Scientist: A leucine on a loop, with a tyrosine beside it, marks this site on a DUF3231 family protein from Bacillaceae.

The target sequence is MEINHKIQLTGSEITSLWTQYQSDSLNLRVNTYMHQHIEEQNDAIRAIFQDAIAISENNLREIESLFNQVHYPIPQGFTEHDVNLDTPKLYSDNLCLKYLHEMTIHGLSAYSVALTVSTCSEMRKFFEDKNS

The starting minibinder is NELIEEIRDAPDEILDEARERLRKASSPEEYAEVSEQFLEKVFEKLEKFVEEIQNSPDFGENAGELLQEITTFLFRAGEVILELIAFPNQ

In silico complex, binder last:
């Protein structure tokens, strides 16, 4: 990782990263909760949730790195203190999968809008990788 | 413009109904049922919004704003899910 004082982000780019940080931290907490309640026989659904959790964790780290490079404070986001993982199962496995599907689709739409306003190559690469 | 306001107002309508039913829930099973019905209602509403957007004569002119309002709606739904999975701290 390189610290580069020449990296600058527009207000729109910072807002996009901040918004994505909120969304990824929210989904990390919800998906972790849902993952704990996926029935044992639904291995494919459980694996999809494990992948979604890992992707959100990686996205948060990448956004934190970008904010550190431009000396922008790391947002609090949604943390483990915003959820009680001991909460009993509220949603069927298929409904959990639908939730994940819809959040993914509409998150990709947000990435596409952020890409069109980005002027920083690192920002463009970050959003381009999410659209793939 | 009426569609944008409808999308913007929908979280409050769905949230208020769900909270009232949760206050009246008499058992953990009823709480789970109400919580599940909340999420099903969110998706039912989302499907209606997508259909209305696809059928709107003004879609191309307002697409960015309509997509942003749908994203906001789903984010708000996610926040409600966090409130619900804080049980029994509610």
């Amino acid at each position: 990782m390189e610290i580069n004082h020449k990296i600058q982000l527009t207000g729109s780019e910072i807002t996009s990263l901040w918004t994505q940080y909120q969304s990824d931290s929210l989904n990390l907490r919800v998906n972790t909760y849902m993952h704990q309640h996926i029935e044992e026989q639904n291995d494919a659904i459980r694996a999809i949730f494990q992948d979604a959790i890992a992707i959100s964790e990686n996205n948060l780290r990448e956004i934190e790195s970008l904010f550190n490079q431009v000396h922008y404070p790391i947002p609090q986001g949604f943390t483990e203190h915003d959820v009680n993982l001991d909460t009993p199962k509220l949603y069927s496995d298929n409904l959990c999968l639908k939730y994940l599907h819809e959040m993914t689709i509409h998150g990709l739409s947000a990435y596409s809008v952020a890409l069109t306003v980005s002027t920083c190559s690192e920002m463009r690469k970050f959003f381009e990788d999410k659209n793939s | 413009n009426e569609l944008i306001e409808e999308i913007r107002d929908a979280p409050d309508e769905i949230l208020d109904e769900a909270r009232e039913r949760l206050r009246k829930a008499s058992s953990p099973e009823e709480y789970a049922e109400v919580s599940e019905q909340f999420l099903e209602k969110v998706f039912e509403k989302l499907e209606k919004f997508v259909e209305e957007i696809q059928n709107s004569p003004d879609f191309g002119e307002n697409a960015g704003e309509l997509l942003q309002e749908i994203t906001t709606f789903l984010f708000r739904a996610g926040e409600v899910i966090l409130e619900l999975i804080a049980f029994p701290n509610q």

Colleague: All structures and effects on binding here are a model's estimates, not measurements. The binder's second helix lies along target L90, Y91 and L95, and its third reaches L26, V30 and H106. Mutated positions are always the binder's; the residues they touch are the target's.

Scientist: A32 rests on L90, and L74 on M103 and H106. Predict the consequence of A32W+L74E.

Colleague: Much weaker engagement is predicted. W32 hydrogen-bonds to the L90 backbone, but E74 loses H106. Placing a charge against M103 may be costly.

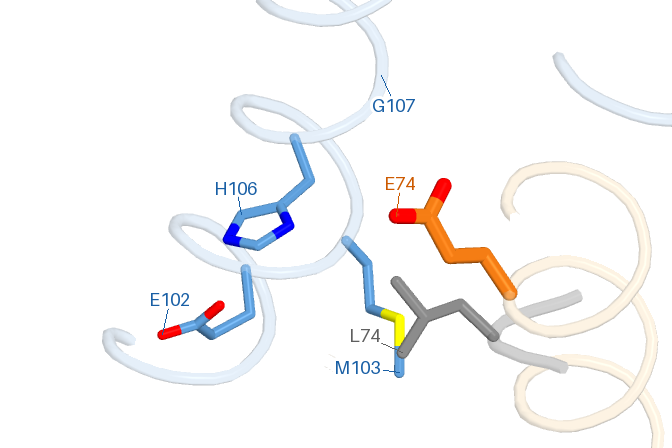
L74E near target M103 and H106, with the old side chain gray, the new orange and target residues blue. Only one of the repeated predictions is pictured each time, with dashes for its possible hydrogen bonds; a bond that most other predictions lack is treated as absent in the text.

Scientist: L39 packs against Y91 and L95. What happens with L39G+L74E?

Colleague: Predicted binding gets far weaker. E74 keeps both neighbors, but G39 only grazes L95. Glycine removes packing and tends to loosen helices, though either mutation could be responsible.

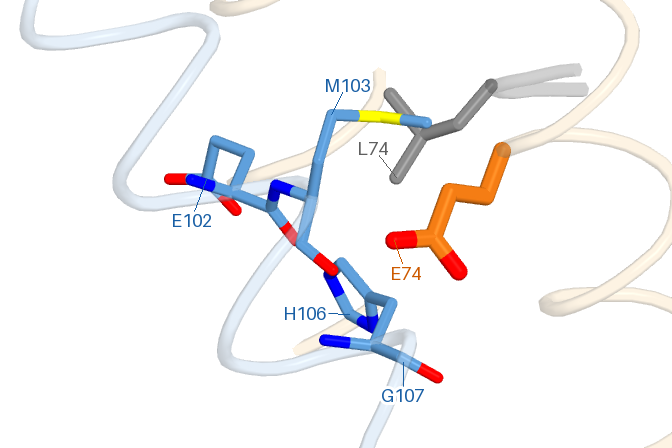
L74E beside target E102, M103 and H106.

Scientist: F75 touches Q22, S23, L26 and F78. How does A32K+F75I compare with the starting design?

Colleague: It falls short in predicted affinity. K32 still meets L90, while I75 loses Q22 and F78, perhaps lacking the ring's reach.

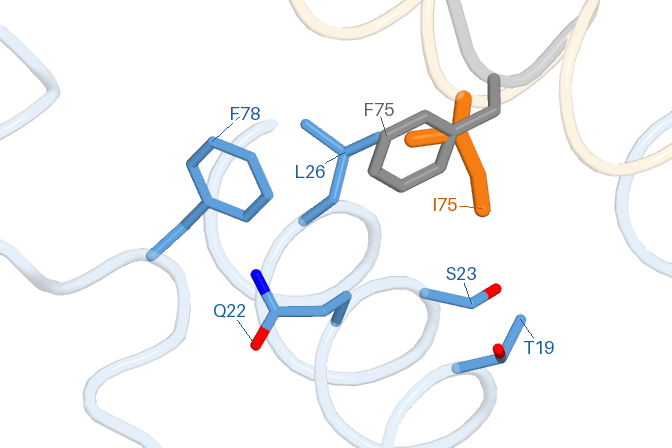
F75I among target Q22, S23, L26 and F78.

Scientist: Y31 touches L90, and F43 spans L95, K98, Y99 and E102. E36 grazes the L90 loop, and binder P88 grazes N84. Is weaker binding predicted for Y31L+E36V+F43S+P88S?

Colleague: Yes, far weaker binding is predicted, and the model cannot place the binder reliably. Replacing F43's broad ring with a small polar group is a plausible cause, though not isolated.

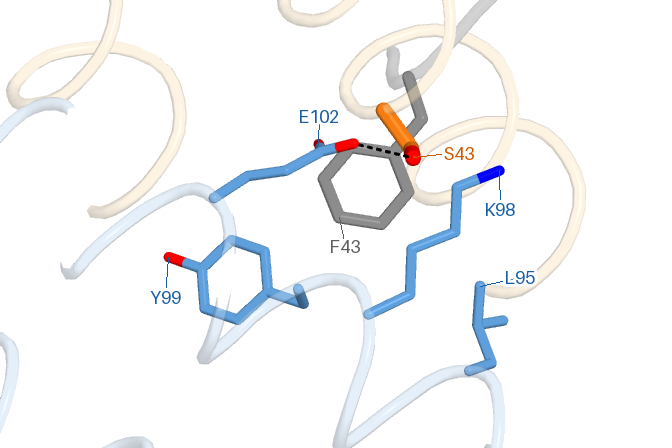
F43S facing target L95, K98, Y99 and E102.

Scientist: G78 lies lightly against L26, V30 and Y99. Summarize the consequence of A32M+L74V+G78A+P88Q, which also changes the residues facing L90, M103, H106 and N84.

Colleague: Greatly reduced binding is predicted. M32 hardly reaches L90, but V74 keeps its partners, A78 gains L26, and Q88 meets target T87 and P88. The contacts don't explain so large a drop.

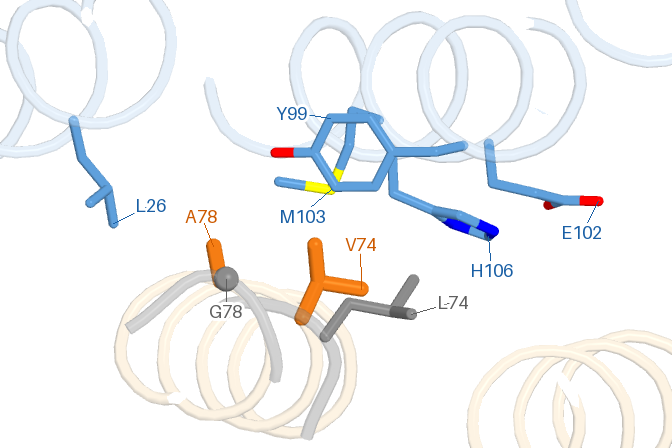
L74V and G78A near target L26, M103 and H106.

Scientist: A32 and S35 touch L90, S35 also Y91, and E79 touches F78. L82 nestles among L26, V30 and F78. What do you expect of A32L+S35V+E79L+L82R?

Colleague: Much weaker engagement is expected, with no dependable placement. Arginine would bring charge into a hydrophobic patch, and the larger residues might crowd L90.

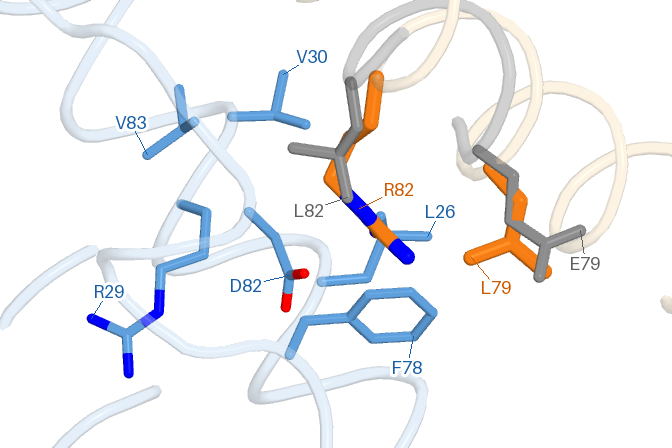
L82R and E79L, laid onto the earlier design's pose, near target L26, V30 and F78.

Scientist: F87's backbone hydrogen-bonds to N84 and T87. What if we go with F75I+F87A, also replacing the ring beside F78?

Colleague: Modelled binding weakens sharply. I75 merely brushes L26, and A87 loses both hydrogen bonds. Alanine has the same backbone groups, so the ring may have helped position them.

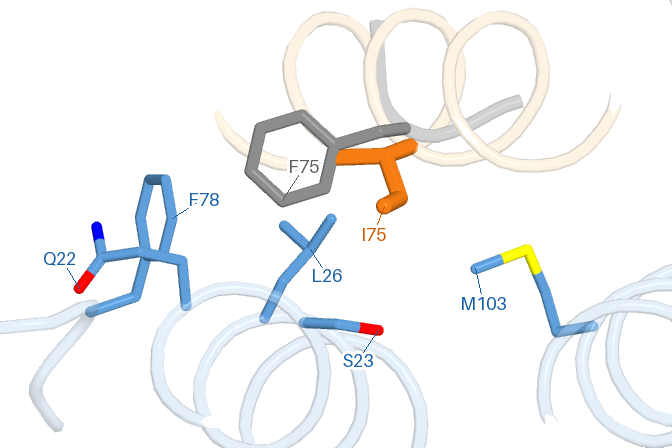
F75I near target S23, L26 and F78.

Scientist: I81 packs against V30, Y91 and Y99, while A86 skims N84 and T87. How does I81V+A86N compare?

Colleague: It outperforms the start in predicted affinity and becomes the current lead. V81 retains V30 and Y91, and N86 hydrogen-bonds to the N84 backbone, although binder I85 loses its own bond there. A polar side chain plausibly suits this loop's free backbone groups, but neither mutation is tested alone.

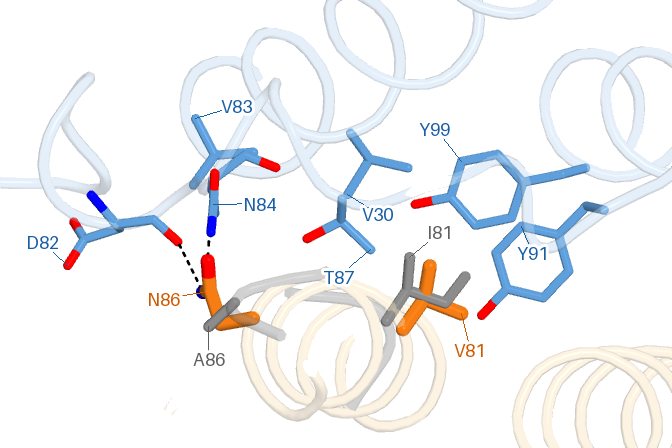
I81V and A86N near target V30, N84 and Y91.

Scientist: A18 has no lasting target contact, and binder P88 now grazes T87. Is A18G+P88Y expected to bind less well than the current lead?

Colleague: Yes, weaker binding is predicted. Y88 packs against target T87 and P88, but binder S35 loses L90 and L39 loses Y99. Glycine might destabilize the first helix.

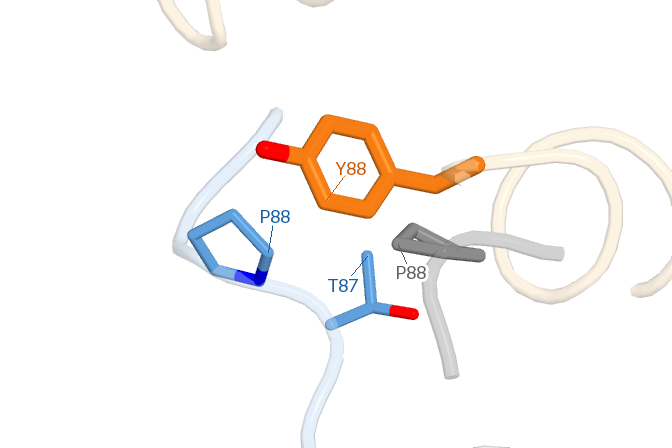
P88Y beside target T87 and P88.

Scientist: V50 brushes H106, G78 faces L26, L82 fills the V30 patch, and N86 bonds to N84. Summarize V50S+G78W+L82N+N86S.

Colleague: Much reduced binding is predicted. W78 makes broad contact, including M34 and Y91, but the binder shifts. N82 leaves the hydrophobic patch, while S50 and S86 hold nothing steadily. The tryptophan may wedge the surfaces apart.

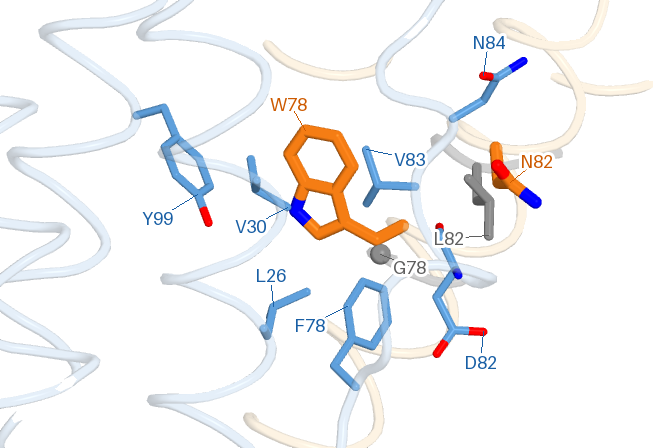
G78W and L82N near target L26, V30 and F78, with the old binder laid onto the new pose.

Scientist: F43 touches L95, F75 reaches Q22 and L26, G78 skims Y99, and L84 skims L90 and Y91. Predict the effect of F43L+F75Y+G78F+L84M.

Colleague: Modelled engagement is far weaker. L43 loses L95, Y75 keeps only F78, and M84 stays peripheral. The new ring at 78 meets L26, Y99 and M103, but may displace neighboring packing.

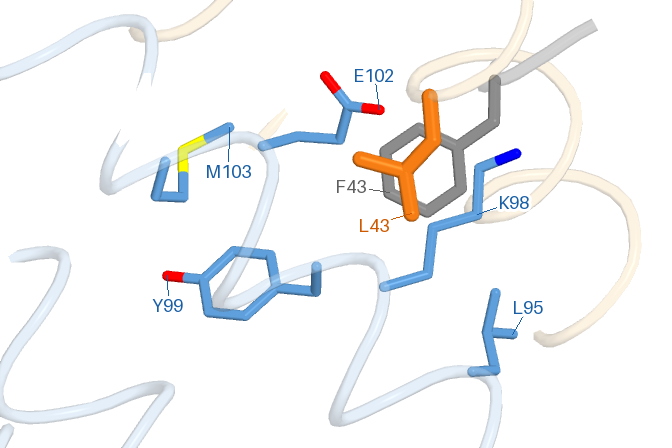
F43L against target L95, K98, Y99 and E102.

Scientist: I85 packs against V30 and Y33, F75 and L82 share L26 and F78, and L84 lies near Y91. What happens with F75N+L82K+L84R+I85E?

Colleague: Predicted binding falls steeply, and no reliable arrangement emerges. Polar and charged groups are presumably expensive to bury against this greasy surface.

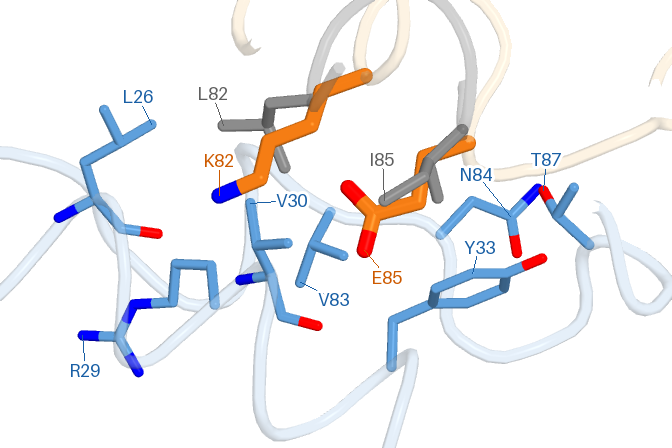
L82K and I85E, laid onto the earlier design's pose, near target L26, V30 and Y33.

Scientist: I70 rests on H106, and E79 now only brushes L26 and F78. How does I70L+E79I compare with the current lead?

Colleague: It falls short in the prediction. L70 keeps H106 and I79 packs against F78, so the contacts offer no clear reason.

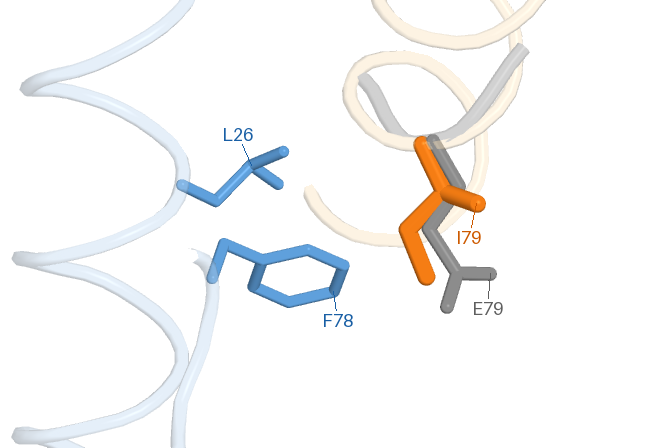
E79I near target L26 and F78.

Scientist: P28 has no steady partner, V50 and T71 graze H106, and binder P88 grazes T87. Is weaker binding predicted for P28I+V50E+T71H+P88Y?

Colleague: No, better binding is predicted, and this becomes the current lead. I28 meets target P88, Y88 meets target T87 and P88, and H71 reaches L108. E50 hydrogen-bonds to H106, despite the like charge of nearby E102. Extending both ends of the interface may help, but P88Y also appeared in a variant predicted to be weaker, and no single mutation earns the credit.

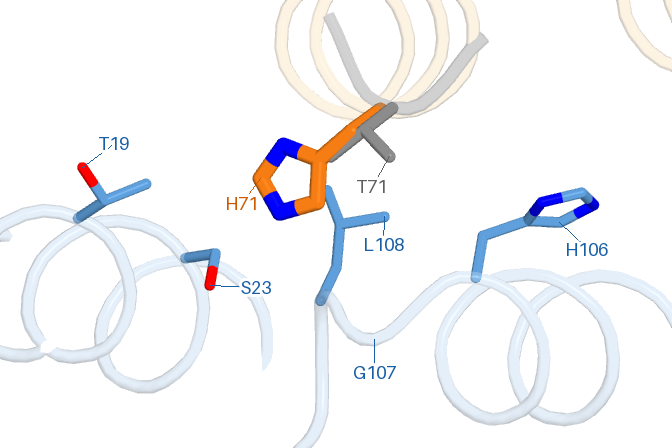
T71H near target H106, G107 and L108.

Scientist: I28 touches target P88, A32 touches L90, and L39 and F43 share L95 and Y99. Summarize I28N+A32G+L39I+F43M.

Colleague: Greatly reduced binding is expected. I39 keeps its partners, but N28 loses contact, G32 scarcely reaches L90, and M43 loses L95. A new salt bridge from binder E47 to K98 apparently cannot offset the thinner packing.

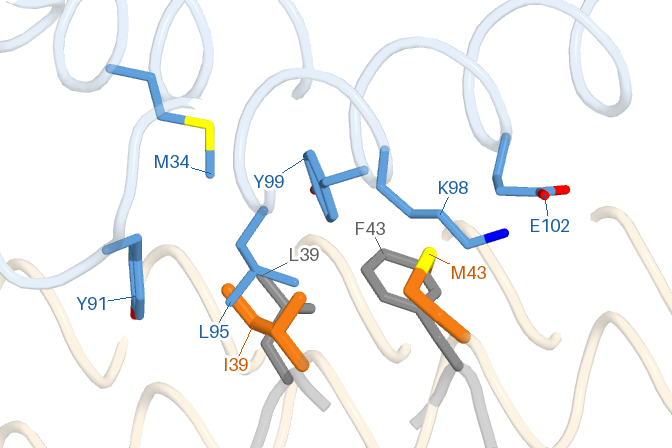
F43M and L39I near target Y91, L95 and Y99.

Scientist: S35 touches L90 and Y91, E36 now hydrogen-bonds to S92, L82 reaches V30 and V83, and L84 skims Y91. Predict the consequence of S35F+E36M+L82Y+L84M.

Colleague: Predicted engagement is much weaker. M36 loses the S92 bonds, Y82 bonds to the D82 backbone but loses V30 and V83, and M84 changes little. F35 reaches L95 and Y99, while binder Y31 and A32 come off L90, suggesting that its bulk pries the helix away.

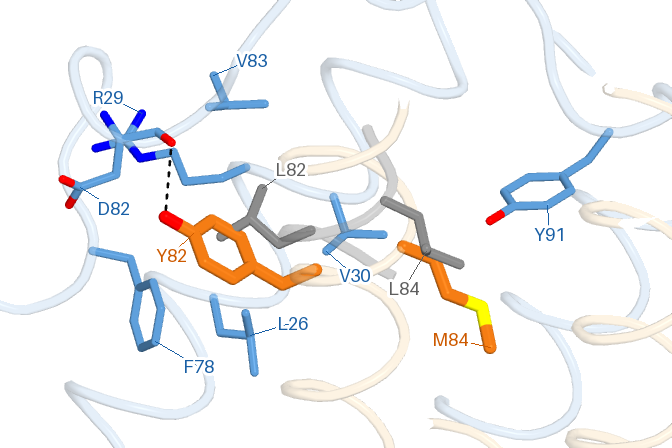
L82Y and L84M near target V30, D82 and Y91.

Scientist: Which design is best overall?

Colleague: The one carrying I81V+A86N and P28I+V50E+T71H+P88Y. It is predicted to bind far better than the start, with a confidently modelled interface.

Its sequence is NELIEEIRDAPDEILDEARERLRKASSIEEYAEVSEQFLEKVFEKLEKFEEEIQNSPDFGENAGELLQEIHTFLFRAGEVVLELINFYNQ

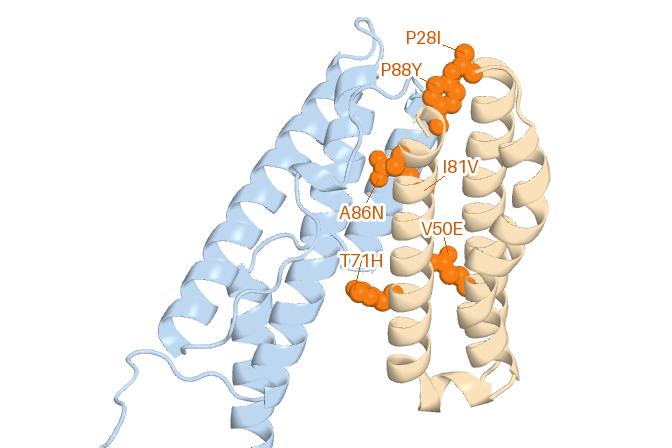
The final complex, with the target pale blue, the binder pale orange and the changed side chains as orange spheres.

Scientist: What does this target want from a binder?

Colleague: The predictions favor a hydrophobic core with polar contacts at its edges, though every trial combines mutations, so individual preferences are inferences. On the binder's second helix, they favor small residues at 32 and 35 against target L90, leucine at 39, and phenylalanine at 43 across L95 and Y99. On the third, they favor L74 against M103 and H106, with F75, V81, L82 and I85 covering the patch around target L26, V30, Y33 and F78.

At the edges, binder E36, E50 and N86 supply hydrogen bonds, while I28, H71 and Y88 add packing. The predictions disfavor charge at 74, 82 or 85, replacing the rings at 43 and 75, and adding bulk at 32, 35 or 78, even where the larger side chain makes new contacts.